The target is Antitoxin, from Collinsella.

Target sequence: MREFDADGLLVCRYQASIFERSLIKTECGSAVFIRRFMNSDVAAHLDMSTFANEATAPDEAFDLIDKQYGPSTYGSERYSADELYWMGYLYRYWAYVYGTRSSNIYKKIGARDLRTLYPAYHTLDPAQAIERIAEARGFSLAPLTLDEQVELLRRIRAKHARRRIA

Starting binder sequence: NLAGLSKEELFLLVMKIIHPLFKAYLEARKAASGGAITDEEVDEEEEDFEAIRDEEFLELKAQ

Here is the predicted structure of the unmutated complex.
């Protein structure tokens, strides 16, 4: 578990502002944007960096996502700015403090399910919110060791290779 | 050969044509359901379709 410091706060606010700004910068539903973001190269870079992305303008993130996936107008449901800010903040806090990849966090709780928690959870400290989510959904918050992360990546690559061949 | 479109550009163009047809199908199902299918369920089906499109697009780019 990593100490939440000034760098953690900056990256959480950065991701929260990207989520909030998706209402202006994208034409797809908010769930589509969040799924793309949490599985994107942008989020993966933030998972591995402490502060490097503070030098990147938030609008560049939208261009990189569109380059990765192509633009989308799918889905019509748009979340509120407050919901999006909170969701972006919470997802990044989780990745930062617990050392977990954004794509794995998204698999544990996706955008639609997380949004339903906003009314009751948005006033909690982020750590309390995440602990309650893990308890309610029955998963561990313990971060993987480096050796465990390497072994997991090898298993994932092997599964994807077999699926393409089979 | 369509004006020099790359395979990626052609894929996105085809999907741009398919999307409104799929959306019209989902809306017709909702209208026929007598309220059993909600707007949220239509959005979820559309989002699932988009997730499949994204996976196919990433596979195409990796070739």
């Amino acid at each position: 578990m990593r100490e939440f410091d000034a760098d953690g706060l900056l990256v959480c606010r950065y991701q929260a502002s990207i989520f909030e700004r998706s209402l202006i910068k994208t034409e797809c539903g908010s769930a589509v944007f969040i799924r793309r973001f949490m599985n994107s190269d942008v989020a993966a870079h933030l998972d591995m960096s402490t502060f490097a992305n503070e030098a990147t303008a938030p609008d560049e993130a939208f261009d990189l996502i569109d380059k990765q996936y192509g633009p989308s107008t799918y889905g019509s449901e748009r979340y509120s700015a407050d919901e999006l800010y909170w969701m972006g903040y919470l997802y990044r806090y989780w990745a930062y403090v617990y050392g977990t990849r954004s794509s794995n966090i998204y698999k544990k709780i996706g955008a639609r399910d997380l949004r339903t928690l906003y009314p009751a959870y948005h006033t909690l400290d982020p750590a309390q919110a995440i602990e309650r989510i893990a308890e309610a959904r029955g998963f561990s918050l313990a971060p993987l060791t480096l050796d465990e992360q390497v072994e997991l990546l090898r298993r994932i690559r092997a599964k994807h290779a077999r699926r393409r061949i089979a | 050969n369509l004006a020099g479109l790359s395979k990626e550009e052609l894929f996105l163009l085809v999907m741009k044509i398919i999307h409104p047809l799929f959306k019209a199908y989902l809306e017709a199902r909702k209208a026929a359901s007598g309220g059993a299918i909600t707007d949220e369920e239509v959005d979820e089906e559309e989002e699932d379709f988009e997730a499949i499109r994204d996976e196919e697009f990433l596979e195409l780019k990796a070739q």

Every structure and outcome here comes from computational prediction, and none has been measured in an experiment.

Problem: What does K to E at position 23, in the binder's first helix, do to the starting design?

Solution: The modelled interface deteriorates, and the substitution is dropped. K23 has no consistent contact with the target, and the variant cannot be placed reliably, so contacts do not explain the loss.

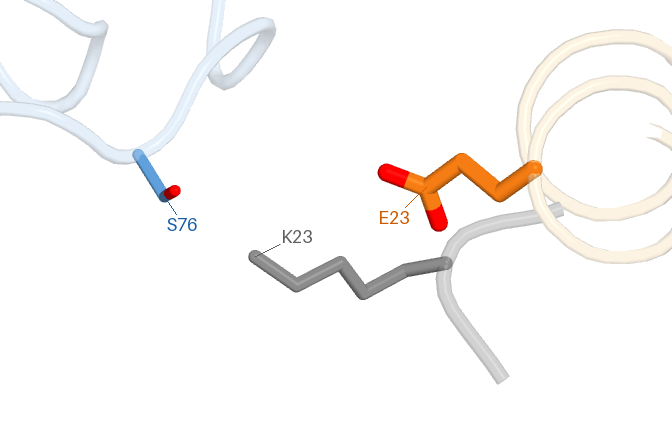
K to E at position 23 is shown near target S76, with the old side chain gray, the new one orange and the target blue. These views use one predicted model apiece and draw its polar contacts as dashes; the text goes by what most predictions agree on, which may be fewer bonds.

Problem: How does the starting binder fare with K to I at position 23, F to M at position 49 and K to N at position 61?

Solution: It becomes a far poorer predicted binder, with no dependable binding arrangement. In the original second helix, F49 rests against target Y74 and K61 hydrogen-bonds to the backbone of target K67 and Q68. The shorter asparagine might not reach, but no single substitution can be blamed.

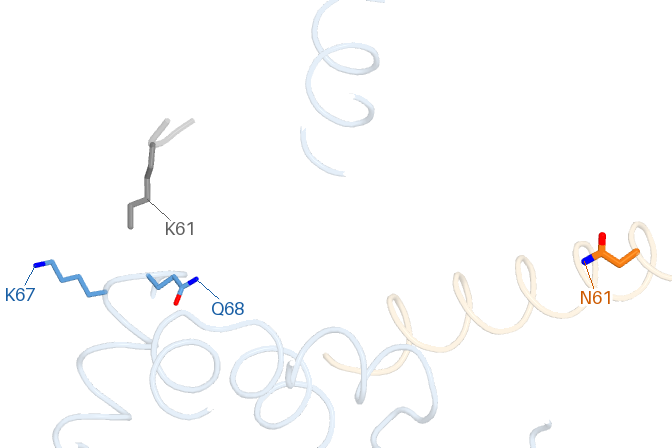
K to N at position 61 is overlaid on the earlier pose beside target K67 and Q68.

Problem: What follows from D to N at position 43 and E to K at position 50, both in the second helix?

Solution: The modelled interaction gets much weaker, and the binder's placement becomes uncertain. D43 originally hydrogen-bonds to target S76 and the E77 backbone, while E50 forms a salt bridge with target R36 and a hydrogen bond with S72. A lysine facing that arginine plausibly turns attraction into repulsion.

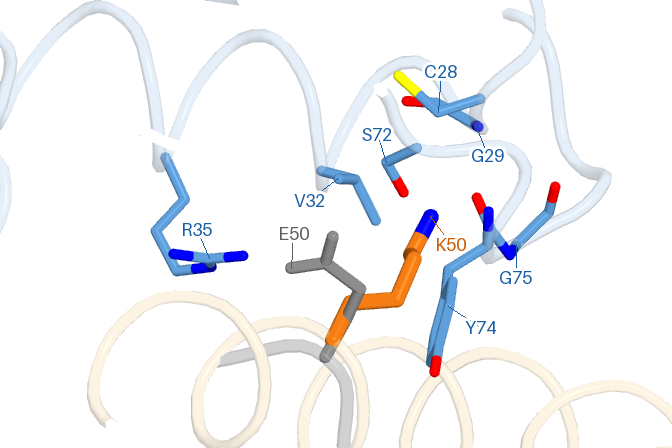
E to K at position 50 is overlaid on the earlier pose near target V32, R35, S72 and Y74.

Problem: What does F to E at position 49 do on its own?

Solution: The modelled interface improves, making this the best design so far. Both side chains lie against target Y74. Elsewhere, binder D43 gains a salt bridge with target R112, while binder E50 leaves target V32 and binder R53 loses its hydrogen bond to the target's Y69 backbone. The benefit may therefore be indirect.

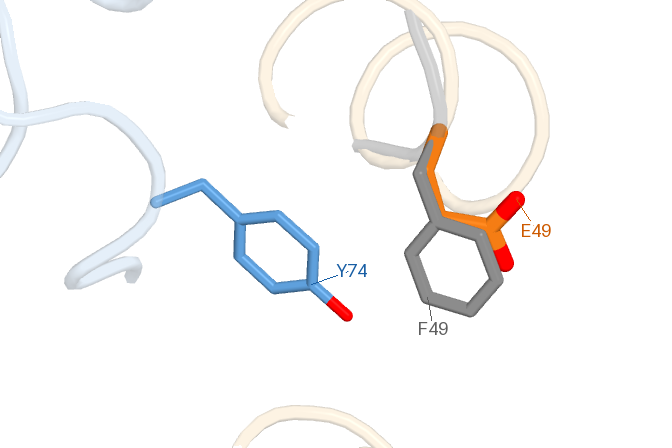
F to E at position 49 is shown beside target Y74.

Problem: With E49 in place, what comes of E to D at position 47 and L to Q at position 58?

Solution: The pair is predicted to strengthen binding, and both are kept. The shorter acid at 47 still touches target V32 but switches its salt bridge from target R112 to R35. Q58 preserves the leucine's contact with target Y69, and its amide adds a hydrogen bond to the target's Q68 backbone. Either change could be responsible.

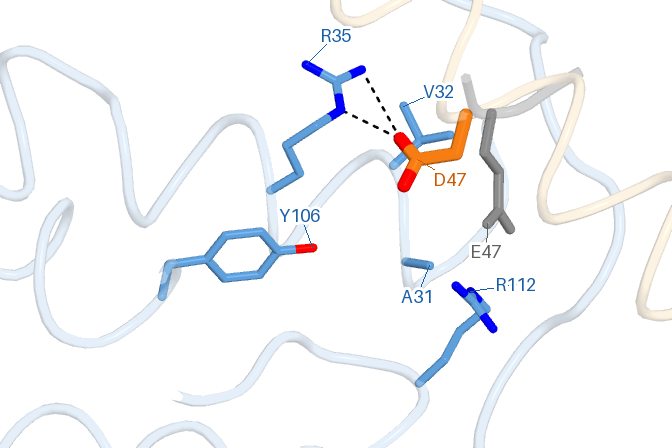
E to D at position 47 is shown among target V32, R35 and R112.

Problem: How does the best design so far respond to M to I at position 15 and F to T at position 57?

Solution: The modelled interface deteriorates sharply, leaving no trustworthy pose. Binder M15 only grazes target Y74, whereas F57 lies against target Q68 and Y69. A small threonine probably cannot cover that surface, and both new residues are beta-branched, which tends to suit helices poorly.

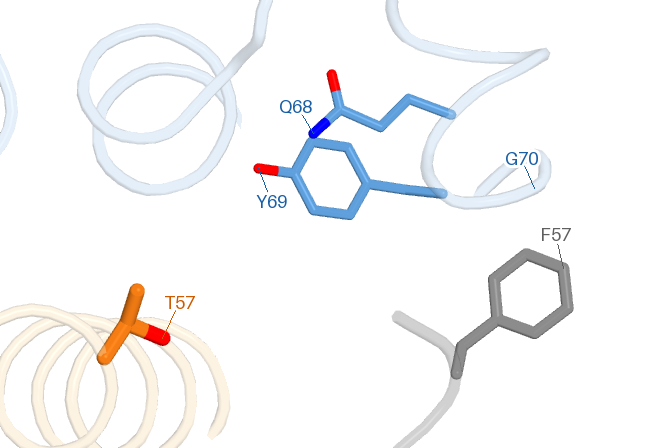
F to T at position 57 is overlaid on the earlier pose by target Q68, Y69 and G70.

Problem: What about F to D at position 22, E to I at position 44 and F to M at position 57?

Solution: This variant is a much poorer predicted binder and cannot be positioned with confidence. Beforehand, F22 brushes target Y74, E44 leans on target R112, and F57 meets target Q68 and Y69. Losing two aromatic rings and an acid beside an arginine could each contribute.

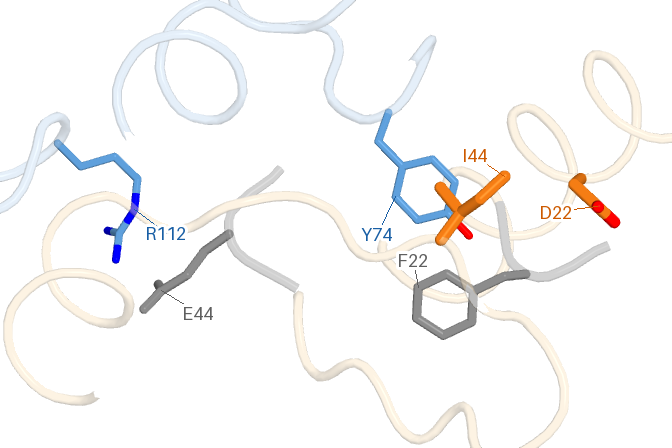
F to D at position 22 and E to I at position 44 are overlaid on the earlier pose with target Y74 and R112.

Problem: What happens with R to K at position 53 and F to Y at position 57?

Solution: The modelled interaction gets far weaker, so the pair is set aside. Binder R53 has no stable partner at this stage, and tyrosine retains the ring that meets target Q68 and Y69. With the variant's placement uncertain, contacts cannot explain why such conservative changes cost so much.

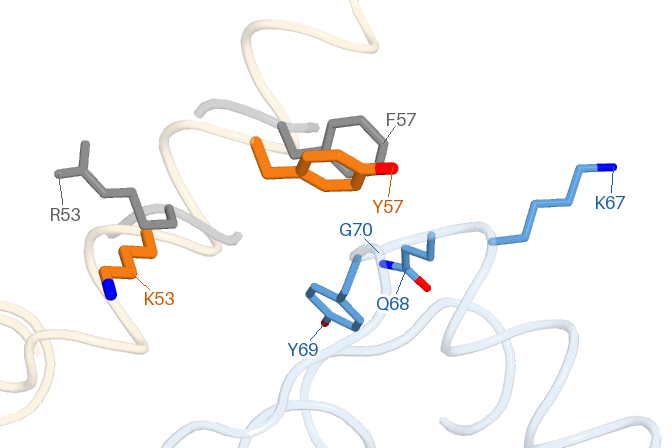
R to K at position 53 and F to Y at position 57 are shown with target K67 through G70.

Problem: What if R to K at position 53 and F to Y at position 57 come with E to F at position 49?

Solution: The modelled interface improves, and all three carry forward. F49 and K53 both settle against target Y74, which E49 only skimmed, although K53 is near the like charge of target R36. Y57 keeps the contacts with target Q68 and Y69.

Only position 49 separates this variant from the previous one, so phenylalanine makes the difference here. Since glutamate was favored earlier, the preference seems to depend on the surrounding binder residues.

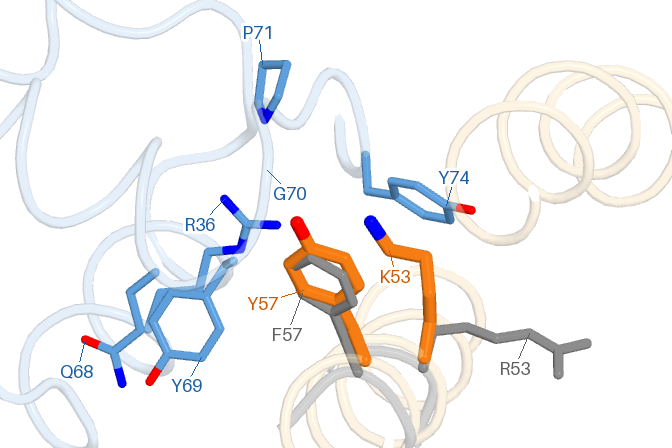
R to K at position 53 and F to Y at position 57 are shown with target R36, Q68, Y69 and Y74.

Problem: What is the effect of P to K at position 20, in the first helix, and E to Q at position 41, in the second?

Solution: The variant is a better predicted binder and becomes the best design so far. Neither position steadily touches the target, before or after. Elsewhere, binder E46 gains contact with target G75 and binder E50 with target R36, and the hydrogen bond from Q58 moves from target Q68's backbone to its side chain. Removing a helical proline may steady the fold, though that substitution is not tested alone.

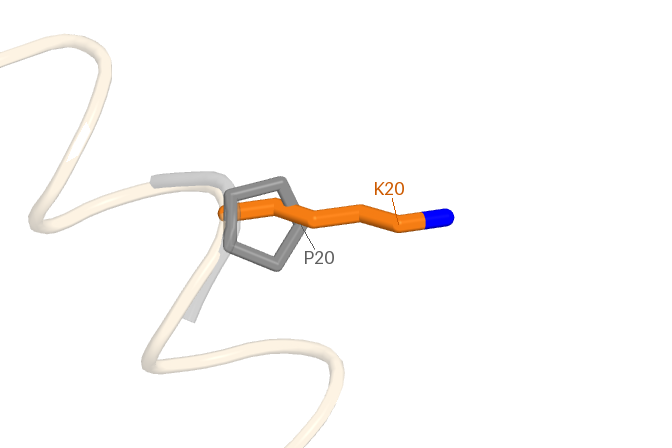
P to K at position 20 is shown with no target residue close enough to draw.

Problem: How do H to N at position 19 and D to A at position 43 affect this design?

Solution: They are predicted to weaken binding greatly. N19 touches target Y74 as the histidine did. Alanine, however, gives up D43's salt bridge with target R112 and its hydrogen bonds to the backbone of target S76 and E77, making the missing carboxylate the likelier cause.

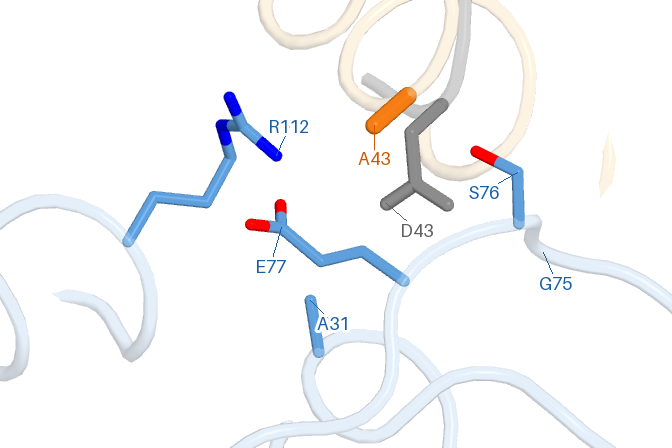
D to A at position 43 is shown near target S76, E77 and R112.

Problem: What results from E to Q at position 44 and E to L at position 50?

Solution: The modelled interface deteriorates severely. E50 pairs with target R35 and R36 and hydrogen-bonds to S72, whereas nonpolar leucine keeps only the contact with target Y74. Q44 hardly reaches target R112, and binder D43 loses its salt bridge there, suggesting that the disruption spreads along the helix.

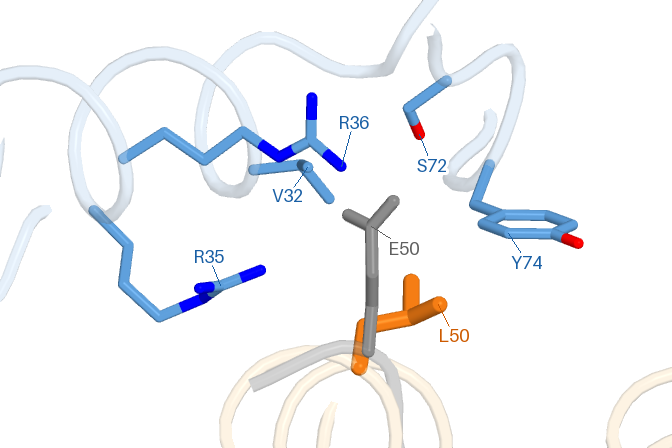
E to L at position 50 is shown among target R35, R36, S72 and Y74.

Problem: How does a variant with E to K at position 27, T to S at position 38 and D to E at position 47 compare?

Solution: Its modelled interaction is much weaker. Positions 27, in the first helix, and 38, in the loop, make no lasting target contact. D47 by now bridges both target R35 and R112, while the longer glutamate bridges only R112, which may account for part of the loss.

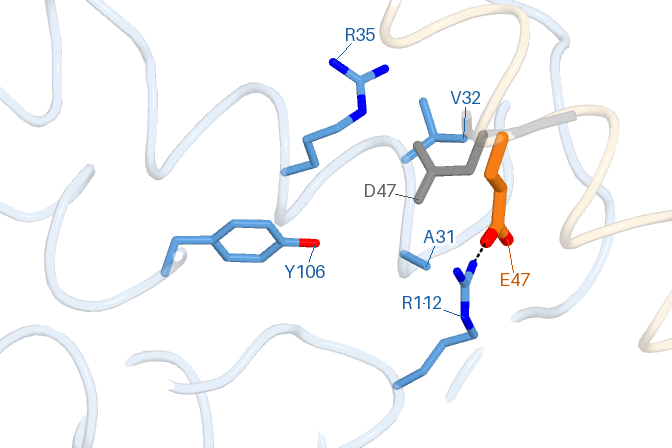
D to E at position 47 is shown with target V32, R35 and R112.

Problem: What do D to Y at position 47 and D to Y at position 54 do together?

Solution: They make a far poorer predicted binder. Y47 spreads across target A31, V32, R35 and R112 and hydrogen-bonds to Y106, while Y54 stays against target Y69. Yet the salt bridges from both aspartates vanish. Added packing apparently cannot replace charge pairing on this arginine-rich surface.

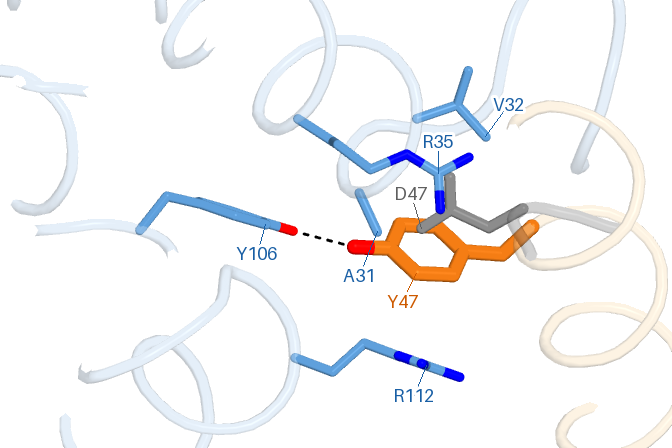
D to Y at position 47 is shown with target A31, V32, R35, Y106 and R112.

Problem: What does D to I at position 54 do alone?

Solution: The modelled interaction gets weaker. Isoleucine maintains the contact with target Y69 but cannot form the aspartate's salt bridges with target R35 and R36. As a lone substitution, it gives more direct evidence that an acid is useful here.

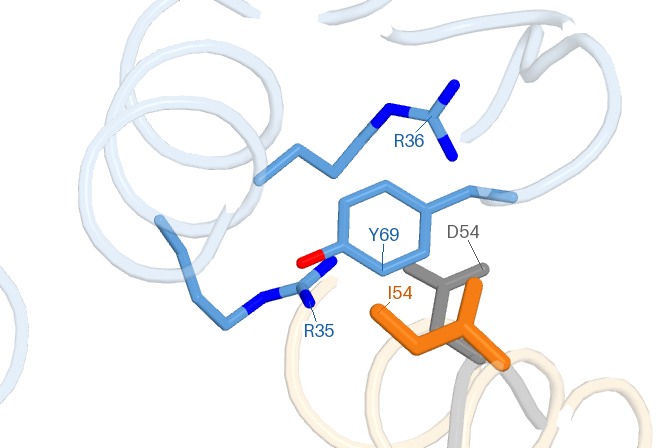
D to I at position 54 is shown beside target R35, R36 and Y69.

Problem: What happens when two acids trade places, with D to E at position 47 and E to D at position 50?

Solution: Predicted binding weakens greatly, although net charge is unchanged. D50 retains the salt bridges with target R35 and R36 and the hydrogen bond to S72. E47 gains a hydrogen bond to target Y106 but loses the bridge to R35, and binder E46 comes away from target Y74. Side-chain length appears to matter as well as charge.

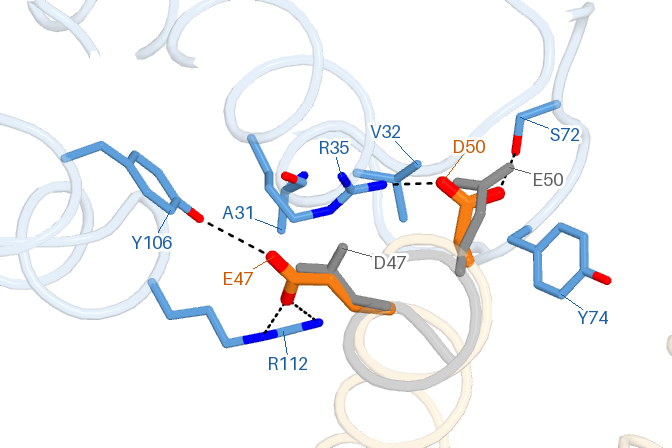
D to E at position 47 and E to D at position 50 are shown with target R35, S72, Y106 and R112.

Problem: How does the design fare with E to K at position 40 and E to G at position 50?

Solution: The modelled interface deteriorates. E40 only brushes target E77, and K40 finds no regular partner. Glycine at 50 has no side chain to engage target R35, R36 or S72 and may also loosen the helix, so it is the more probable cause.

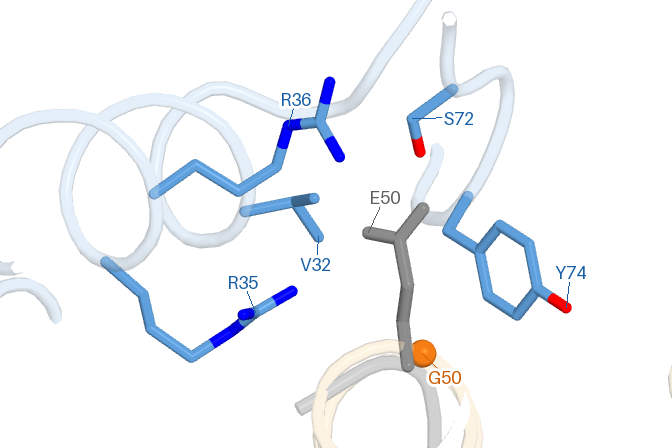
E to G at position 50 is shown near target R35, R36, S72 and Y74.

Problem: What comes of H to K at position 19, E to D at position 50 and A to E at position 51?

Solution: The variant is a much poorer predicted binder, and the contacts do not show why. K19 stays on target Y74 and adds a hydrogen bond to the target's T73 backbone. D50 keeps the glutamate's polar partners, and E51 touches target R35 as alanine did.

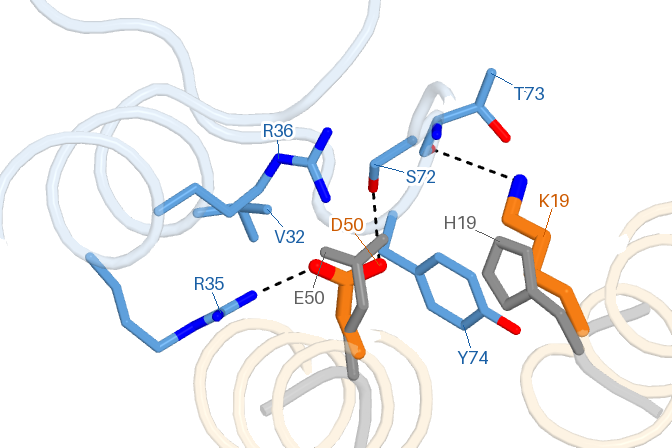
H to K at position 19 and E to D at position 50 are shown with target R35, R36, T73 and Y74.

Problem: What is the result of H to Y at position 19 with D to E at position 47?

Solution: The modelled interaction gets far weaker. Y19 preserves the contact with target Y74, but E47 again lacks the salt bridge to target R35, and binder D43 loses its bridge to target R112. The recurring pattern points toward aspartate at 47, though that position is never changed alone.

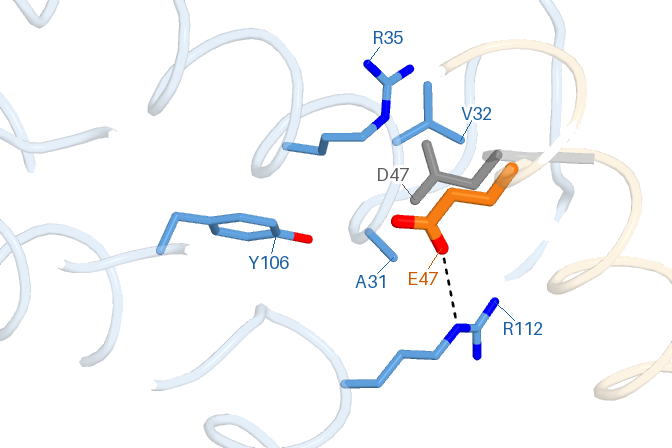
D to E at position 47 is shown among target A31, V32, R35 and R112.

The best design overall is the one reached with P to K at position 20 and E to Q at position 41. It also carries D47, K53, Y57 and Q58, with position 49 back to its original phenylalanine. It is a far better predicted binder than the start, and its interface is modelled with confidence.

Final binder sequence: NLAGLSKEELFLLVMKIIHKLFKAYLEARKAASGGAITDEQVDEEEDDFEAIKDEEYQELKAQ

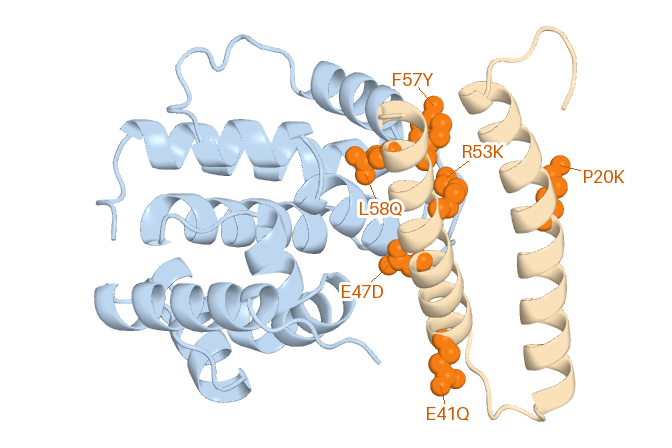
The final complex is shown with the target pale blue, the binder pale orange and the side chains that differ from the start as orange spheres.

The predictions favor a binder helix that presents a row of acids to the target's arginines. Binder D43 pairs with target R112, D47 with target R35 and R112, and both E50 and D54 with target R35 and R36. The acid at 54 has support from a single substitution. The preferences for aspartate at 43 and 47 and glutamate at 50 are inferred from combined changes.

Beside these charges, the favored design surrounds target Y74 with binder H19, E46, F49, E50 and K53, with phenylalanine preferred over glutamate at 49 when K53 and Y57 are present. Farther along, an aromatic ring at 57 and a hydrogen-bonding glutamine at 58 cover target Q68 and Y69, while a long lysine at 61 reaches the backbone of target K67 and Q68.

The predictions argue against replacing the central acids with neutral or positive residues, treating aspartate and glutamate as interchangeable, giving up the ring at 57, or placing glutamate at 23. They favor keeping each acid within reach of its arginines over adding bulk for extra contact.